Researcher: The site I'm looking at has a tryptophan on one of its loops. It belongs to a DUF1499 domain-containing protein from Alteribacter, and I have a 67-residue minibinder designed against it.

Target sequence: MTKELDLCPSNKRNCVSSLEGESEKHFVEAIPVKGSEEEFCNSILQVLRSREDCKVKQEDGGYIHAVFQTKWLKFKDDVEFLYNREKDVVDVRSASRLGHYDFDVNRKRVEELREAIREYGSSLEEKGS

Starting binder: SNLSEDEKAFARALARRMKKKSPKIVRLMGKEIREMFSPSLAQLIIDLLEDKFPKVAAEAKKKLAAQ

The two are predicted to dock like this:
């Protein structure tokens, strides 16, 4: 079974993804891969599991799904990662479950996660060298 | 500020929900708001709470200014 990420709904502004075909309001850069697919996906999982505001719901063959939830406001957002073997990147989608507008919350989250994943990978290189 | 009409409507709706909560819960929600949203949007939400939660709003304004 082939897992695929969905494009953001055109009528909402509470979703971003790295998929080809996204408009500028929905587009974010994919996450550059460093190392093997397995090592990089494990880095994503470690970053996600270190956080108190999300839970990993599924991890399978280059696909990772996590749910982010604010503790008091109770907003829920779905973040999905999918390894793209053709481009050697990880495609990402982050979308709020309710409403039409997130006021850049999902874009900001993806940008923060990309940097956290990059920093984690750098720390492993220092220890492994 | 340069908030959009959608941002203003969101702020008003969220403030109405928050006014139904205790000051303790509102303070906790306020921390999340300052972390999630732009300073301008966070400020508007805080201002809308001043009438019911003047002490919580004053604290939140200080924290937002310090960011």
């Amino acid at each position: 079974m082939t897992k695929e990420l969905d494009l953001c709904p055109s009528n909402k502004r509470n979703c971003v993804s790295s998929l080809e075909g996204e408009s500028e309001k929905h587009f974010v850069e994919a996450i550059p891969v460093k190392g093997s697919e397995e090592e990089f996906c494990n880095s994503i999982l470690q970053v996600l599991r270190s956080r108190e505001d999300c839970k990993v719901k599924q991890e399978d063959g280059g696909y990772i799904h996590a749910v982010f939830q604010t503790k008091w406001l109770k907003f829920k957002d779905d973040v999905e990662f999918l390894y793209n073997r053709e481009k050697d990147v990880v495609d990402v989608r982050s979308a709020s479950r309710l409403g039409h507008y997130d006021f850049d919350v999902n874009r900001k989250r993806v940008e923060e996660l990309r940097e956290a994943i990059r920093e984690y990978g750098s720390s492993l290189e220092e220890k492994g060298s | 500020s340069n908030l959009s009409e959608d941002e203003k409507a969101f702020a008003r709706a969220l403030a109405r929900r928050m006014k139904k909560k205790s000051p303790k819960i509102v303070r906790l929600m306020g921390k999340e708001i300052r972390e999630m949203f732009s300073p301008s949007l966070a400020q508007l939400i805080i201002d809308l709470l001043e009438d019911k939660f003047p002490k919580v709003a004053a604290e939140a304004k200080k924290k937002l200014a310090a960011q």

Modeller: That is the target's Trp72, which binder helix 2 meets along with Leu73. Binder helix 1 reaches the target's Phe75, Tyr101 and Phe103. However plausible they sound, all the structures and binding effects here are computed, not measured. Each variant is compared with the incumbent, the best design so far.

Researcher: If the p.Glu7Asp variant were made, would it lose grip on the target?

Modeller: Yes, its predicted grip loosens. Binder Glu7 lies against target Phe103, whereas the shorter Asp hydrogen-bonds to target His100. The binder shifts and makes some new contacts, but its Asp6 leaves target Tyr101 and its Phe10 leaves target Phe103, which may cost more.

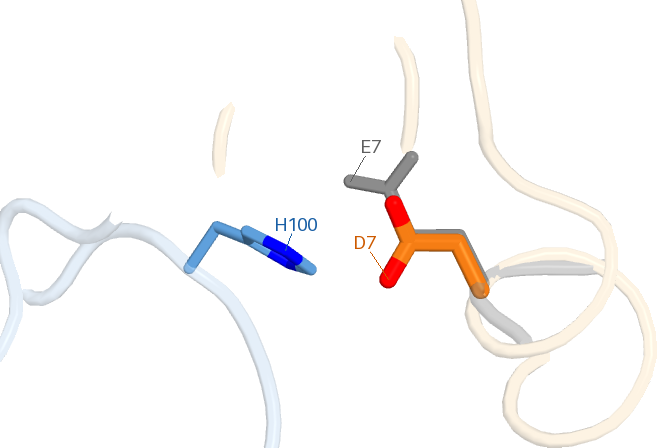
Close-up of p.Glu7Asp by target His100, the old binder overlaid on the new pose, with the old side chain gray, the new orange and target residues blue. In every panel, a dashed line is a polar contact in that particular model; the text counts only contacts that most of the models share.

Researcher: Would you expect p.Phe10His to destabilise the complex?

Modeller: Yes, it is likely destabilised. Binder Phe10 rests on target Phe75 and Phe103, while the smaller, more polar His finds no lasting partner here. Binder Asp6 also loses its hydrogen bond to target Tyr101.

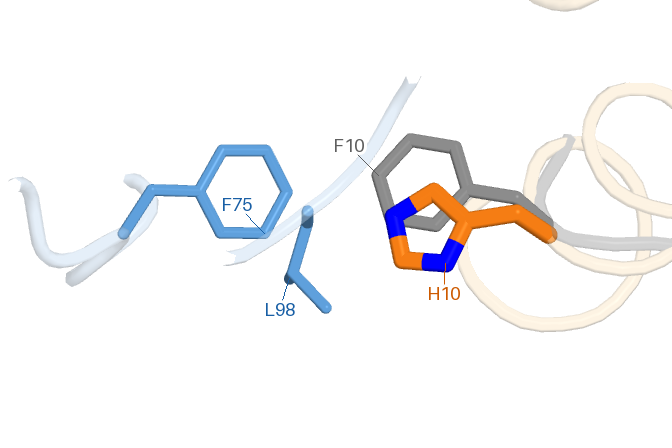
The p.Phe10His substitution near target Phe75 and Leu98, with the old binder overlaid on the new pose.

Researcher: Is p.Leu28Ile with p.Phe37Met likely to strengthen binding?

Modeller: No, it probably weakens it greatly, and no reliable binding arrangement emerges. Binder Leu28 leans on target Trp72, and binder Phe37 on target Phe75 and Val105. Branching near the backbone at 28 or losing the flat ring at 37 could be responsible.

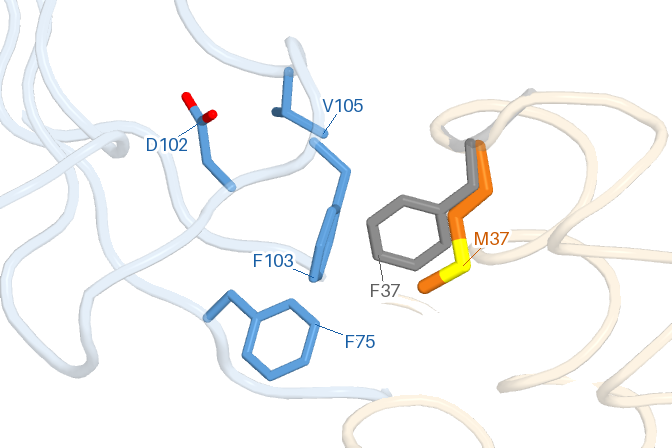
The p.Phe37Met substitution, placed in the earlier pose among target Phe75, Asp102, Phe103 and Val105.

Researcher: Would ordering p.Phe10His with p.Leu28Gly give me a better binder than I have now?

Modeller: Yes, a better one by prediction, and it becomes the incumbent. Gly28 hardly reaches target Trp72, but His10 now lies against target Tyr101 and Phe103, and binder Leu14 also meets Phe103. Binder Asp6 and Glu7 give up their packing on those rings. Since His10 alone fares worse, Gly28 makes the difference in this pairing, perhaps by letting the helices settle differently. Gly28 alone is untested.

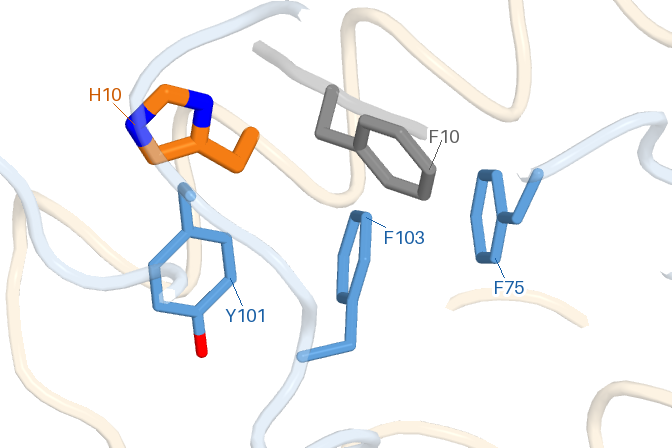
The p.Phe10His substitution beside target Phe75, Tyr101 and Phe103.

Researcher: I'm planning to introduce p.His10Phe and p.Ile33Met. What happens to binding?

Modeller: Predicted binding falls sharply. Phe10 regains target Phe75 but lacks the histidine's contact with Tyr101. On helix 2, Ile33 sits against target Leu73, which the more flexible Met only grazes, and binder Met36 loses target Phe75. The two substitutions' effects can't be separated.

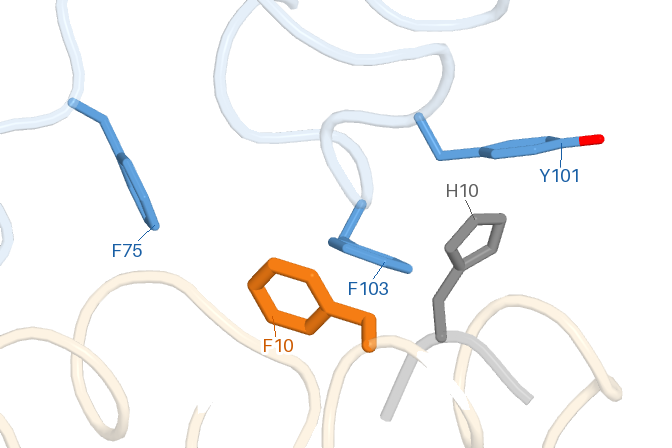
The p.His10Phe substitution with target Phe75, Tyr101 and Phe103.

Researcher: Would a p.Gly28Phe variant lose its hold?

Modeller: Yes, its modelled hold is far looser, with no dependable placement on the target. Glycine leaves space beside target Trp72, but apparently not space that a rigid ring can usefully fill.

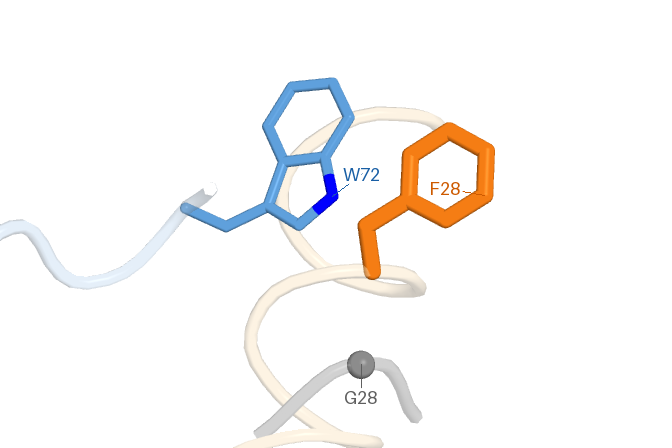
The p.Gly28Phe substitution next to target Trp72.

Researcher: Would you expect p.Gly28Tyr to destabilise the complex?

Modeller: Yes, the expected destabilisation is large. Unlike glycine, Tyr28 does pack against target Trp72. However, binder Met36 and Phe37 both lose target Phe75, and binder Leu14 loses target Phe103. One added contact seems to come at the expense of the central hydrophobic packing.

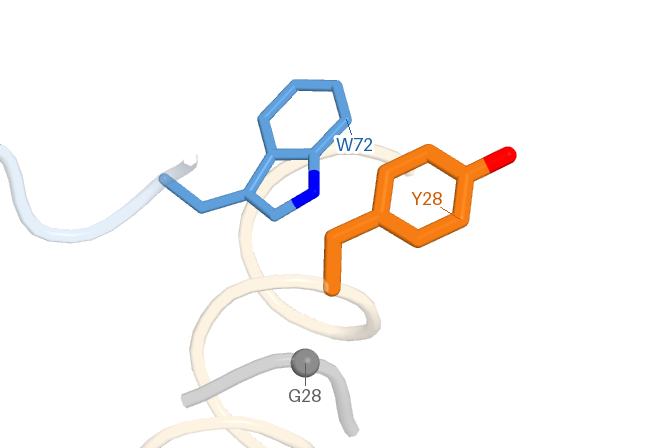
The p.Gly28Tyr substitution next to target Trp72.

Researcher: Are p.Ala11Glu and p.Ile33Leu together likely to strengthen binding?

Modeller: No, they probably weaken it severely, leaving no trustworthy pose. Binder Ala11 just brushes target Phe103, so Glu could put a charge beside that ring. Leu keeps position 33 hydrophobic but changes the shape offered to target Leu73. Either might be the cause.

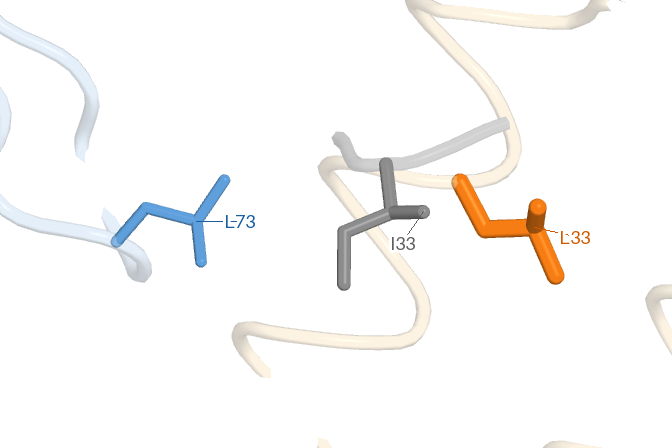
The p.Ile33Leu substitution, placed in the earlier pose by target Leu73.

Researcher: Would ordering p.Glu7Asp on the present incumbent give me a better binder?

Modeller: Yes, it is predicted to be better, and Asp7 is carried forward. In this incumbent, Glu7 scarcely contacts target Tyr101. Asp hydrogen-bonds to it and forms a salt bridge with target Arg13, while binder Leu14 picks up target Leu73. The same substitution hurts the starting design, so its value depends on context: with His10 and Gly28 present, the shorter acid seems well placed for both partners.

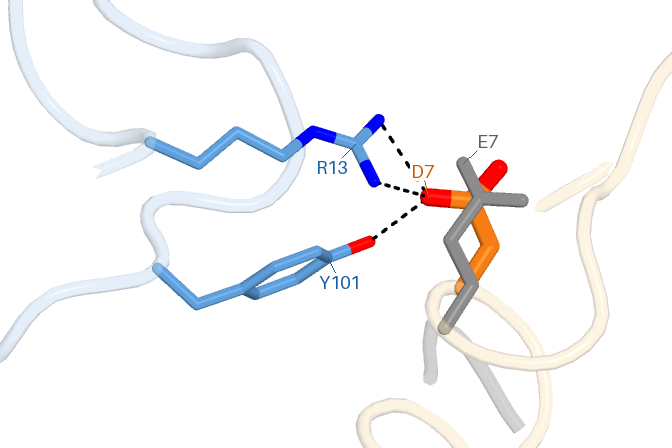
The p.Glu7Asp substitution with target Arg13 and Tyr101.

Researcher: Suppose I introduce p.Ile25Phe and p.Glu32Asp. What happens to binding?

Modeller: Computed binding drops steeply, and the binder finds no convincing position. Binder Ile25 rests on target Trp72. Binder Glu32 packs along that loop and hydrogen-bonds to the backbone of target Lys71, Trp72 and Leu73. Asp, one carbon shorter, may fall short of those bonds, though a bulky Phe25 could also be at fault.

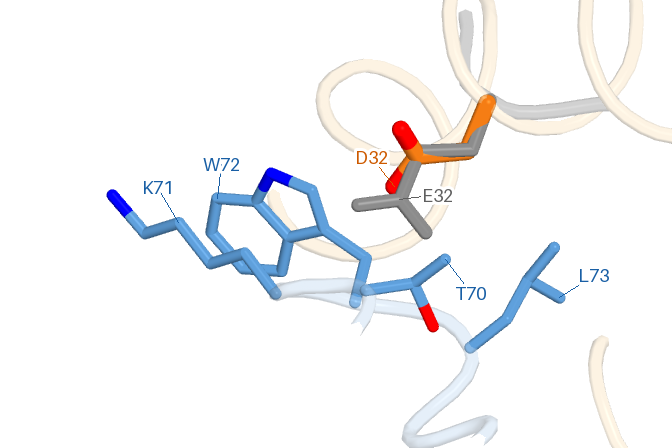
The p.Glu32Asp substitution, placed in the earlier pose along target Thr70, Lys71, Trp72 and Leu73.

Researcher: If the p.Ile33Phe variant were made, would it lose grip?

Modeller: Yes, its predicted grip slackens drastically, with no clear docking arrangement. Binder Ile33 fits against target Leu73, and the larger ring probably crowds that spot. Being hydrophobic is apparently not enough.

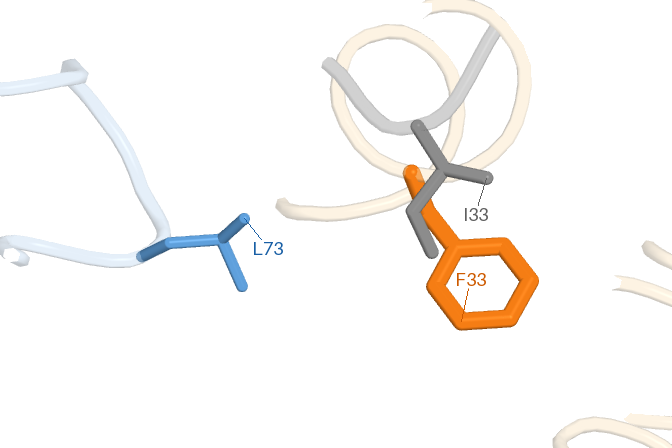
The p.Ile33Phe substitution beside target Leu73.

Researcher: Should I expect p.Gly28Ile to destabilise the complex?

Modeller: Yes, probably by a lot, as no reliable pose remains. Like Phe and Tyr, Ile adds bulk where glycine barely meets target Trp72. The starting design accommodates Leu there, so shape and context may matter as well as size.

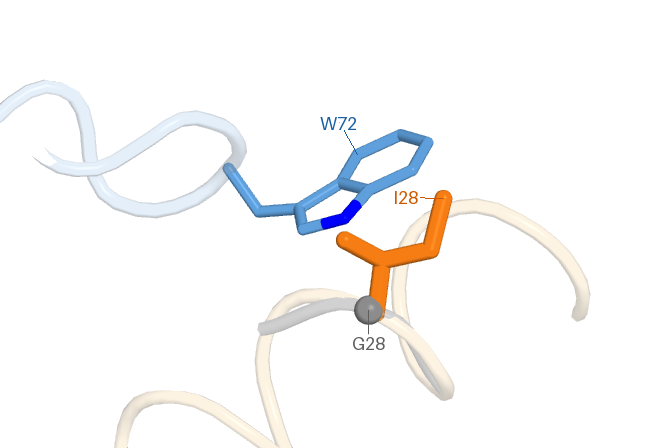
The p.Gly28Ile substitution, placed in the earlier pose by target Trp72.

Researcher: Is p.Met29Lys likely to strengthen binding?

Modeller: No, it probably weakens it greatly, and the binder's placement becomes uncertain. Binder Met29 covers target Trp72 and Leu73. Lys is similarly long but brings a positive charge to a greasy patch flanked by the target's Lys71 and Lys74, a plausible mismatch.

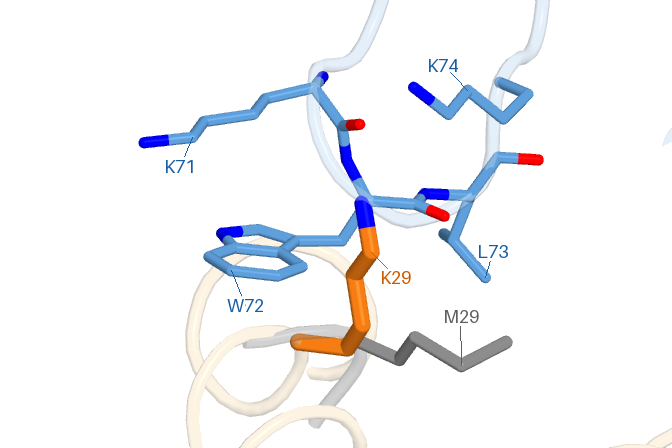
The p.Met29Lys substitution, placed in the earlier pose near target Lys71, Trp72, Leu73 and Lys74.

Researcher: Would ordering p.Asp6Trp with p.Phe37Glu get me a better binder?

Modeller: No, a far worse one is predicted, without a credible pose. In the incumbent, Asp6 forms a salt bridge with target Arg13, which Trp cannot do. Phe37, in the loop after helix 2, touches target Leu73, Phe75, Phe103 and Val105, an unpromising setting for a carboxylate. Both changes could contribute.

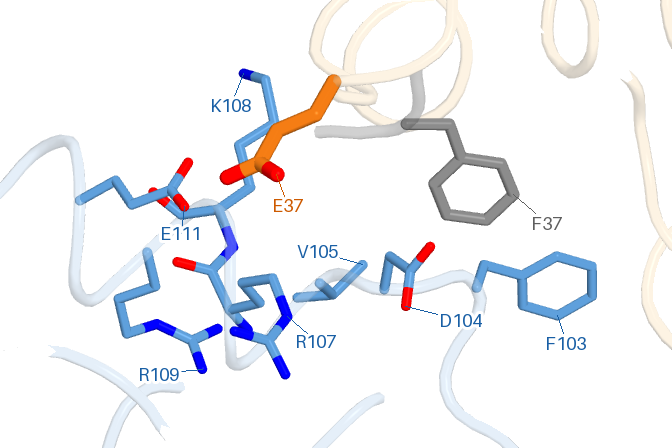
The p.Phe37Glu substitution, placed in the earlier pose near target Phe103, Val105, Lys108 and their neighbours.

Researcher: I'm planning to introduce p.Met36Glu. What happens to binding?

Modeller: Expected binding decreases substantially. Binder Met36 nestles among target Thr70, Phe75 and Val105, whereas Glu only skims Val105. The backbone hydrogen bond from binder Glu35 to target Lys108 also disappears. This largely nonpolar niche probably offers a charge too little to make up for shedding water.

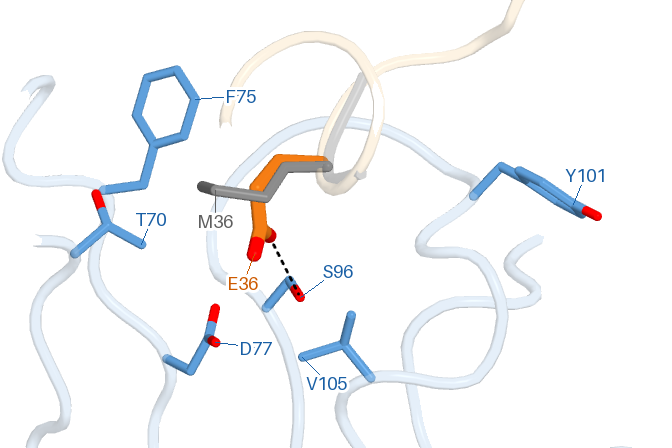
The p.Met36Glu substitution near target Thr70, Phe75, Asp77 and Val105, with the old binder overlaid on the new pose.

Researcher: Would a variant with p.Ala11Val and p.Phe37His lose grip?

Modeller: Yes, its modelled grip is much weaker, and no firm pose emerges. Val enlarges binder position 11 beside target Phe103, while His puts a polar ring into the hydrophobic cluster around binder Phe37. I suspect the latter, but Phe37 is never changed alone.

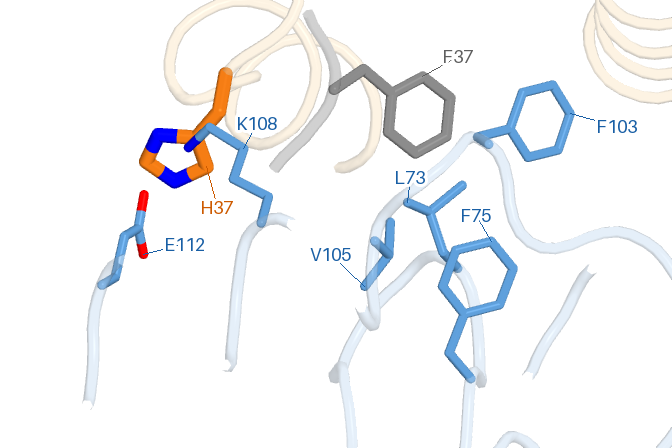
The p.Phe37His substitution, placed in the earlier pose near target Leu73, Phe75, Phe103 and Val105.

Researcher: Would you expect p.Gly30Leu to destabilise the complex?

Modeller: No, the complex is likely stabilised, and this variant becomes the incumbent. Neither Gly nor Leu at binder position 30 keeps contact with the target, so the interface doesn't explain it. Leu favours helices more than glycine does and may steady helix 2.

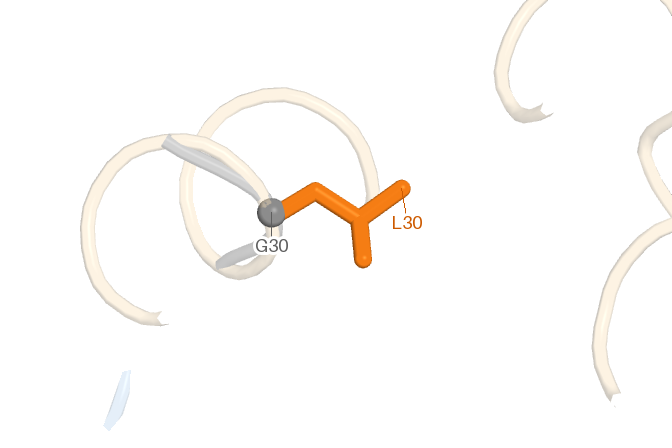
The p.Gly30Leu substitution, with no target residue close enough to draw.

Researcher: Is p.His10Met likely to strengthen binding?

Modeller: No, it probably weakens it a great deal. Binder His10 lies against target Tyr101 and Phe103, but Met moves to target His100 and the pose shifts. Binder Asp6 loses its salt bridge to target Arg13, and binder Leu14 loses target Phe103. In this background, the histidine ring seems to help position helix 1.

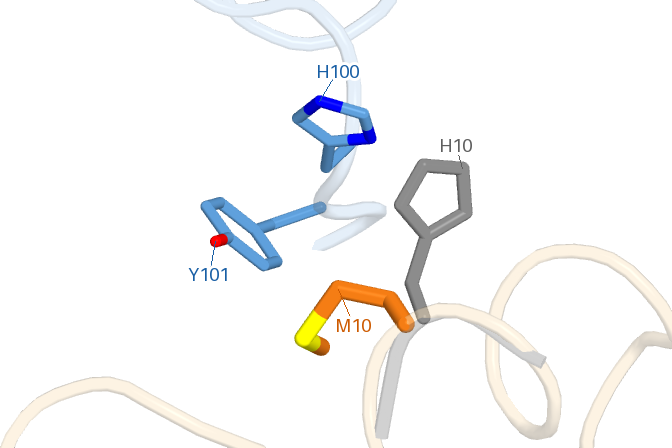
The p.His10Met substitution by target His100 and Tyr101, with the old binder overlaid on the new pose.

Researcher: Which design comes out best overall?

Modeller: The one carrying p.Glu7Asp, p.Phe10His, p.Leu28Gly and p.Gly30Leu. It is predicted to bind far better than the start, and its interface is modelled with confidence.

Final binder: SNLSEDDKAHARALARRMKKKSPKIVRGMLKEIREMFSPSLAQLIIDLLEDKFPKVAAEAKKKLAAQ

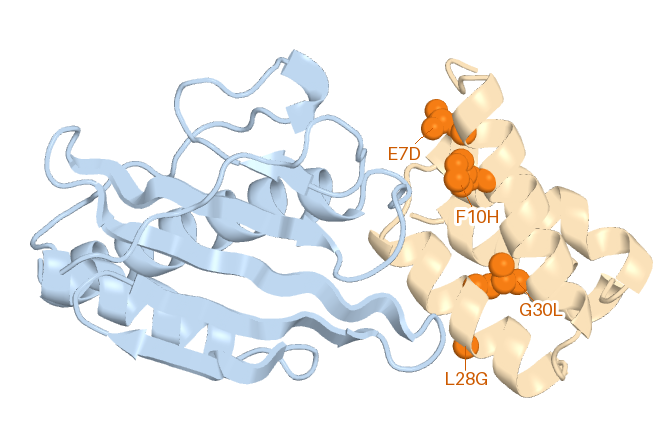
The whole final complex, with the target pale blue, the binder pale orange and side chains that differ from the start as orange spheres.

Researcher: So what does this target want from a binder?

Modeller: The predictions favour a closely fitted hydrophobic centre with specific polar contacts around it. Binder Ile25, Met29 and Ile33 cover the target's Trp72 and Leu73, while binder Glu32 has the reach to hydrogen-bond to that loop's backbone. Binder Met36 and Phe37 supply nonpolar surface against target Phe75 and Val105, and binder Leu14, Phe37 and Leu41 meet target Phe103.

On helix 1, they favour short acids at 6 and 7 facing target Arg13, with His10 against target Tyr101 and Phe103, though Asp7 and His10 help only in designs carrying Gly28. Away from the interface, Leu does better than Gly at 30.

They disfavour charges at binder positions 29 and 36, an aromatic ring at 33, and Phe, Tyr or Ile in place of Gly28. Glu32 and Phe37 also look worth keeping, although the evidence there comes only from paired substitutions.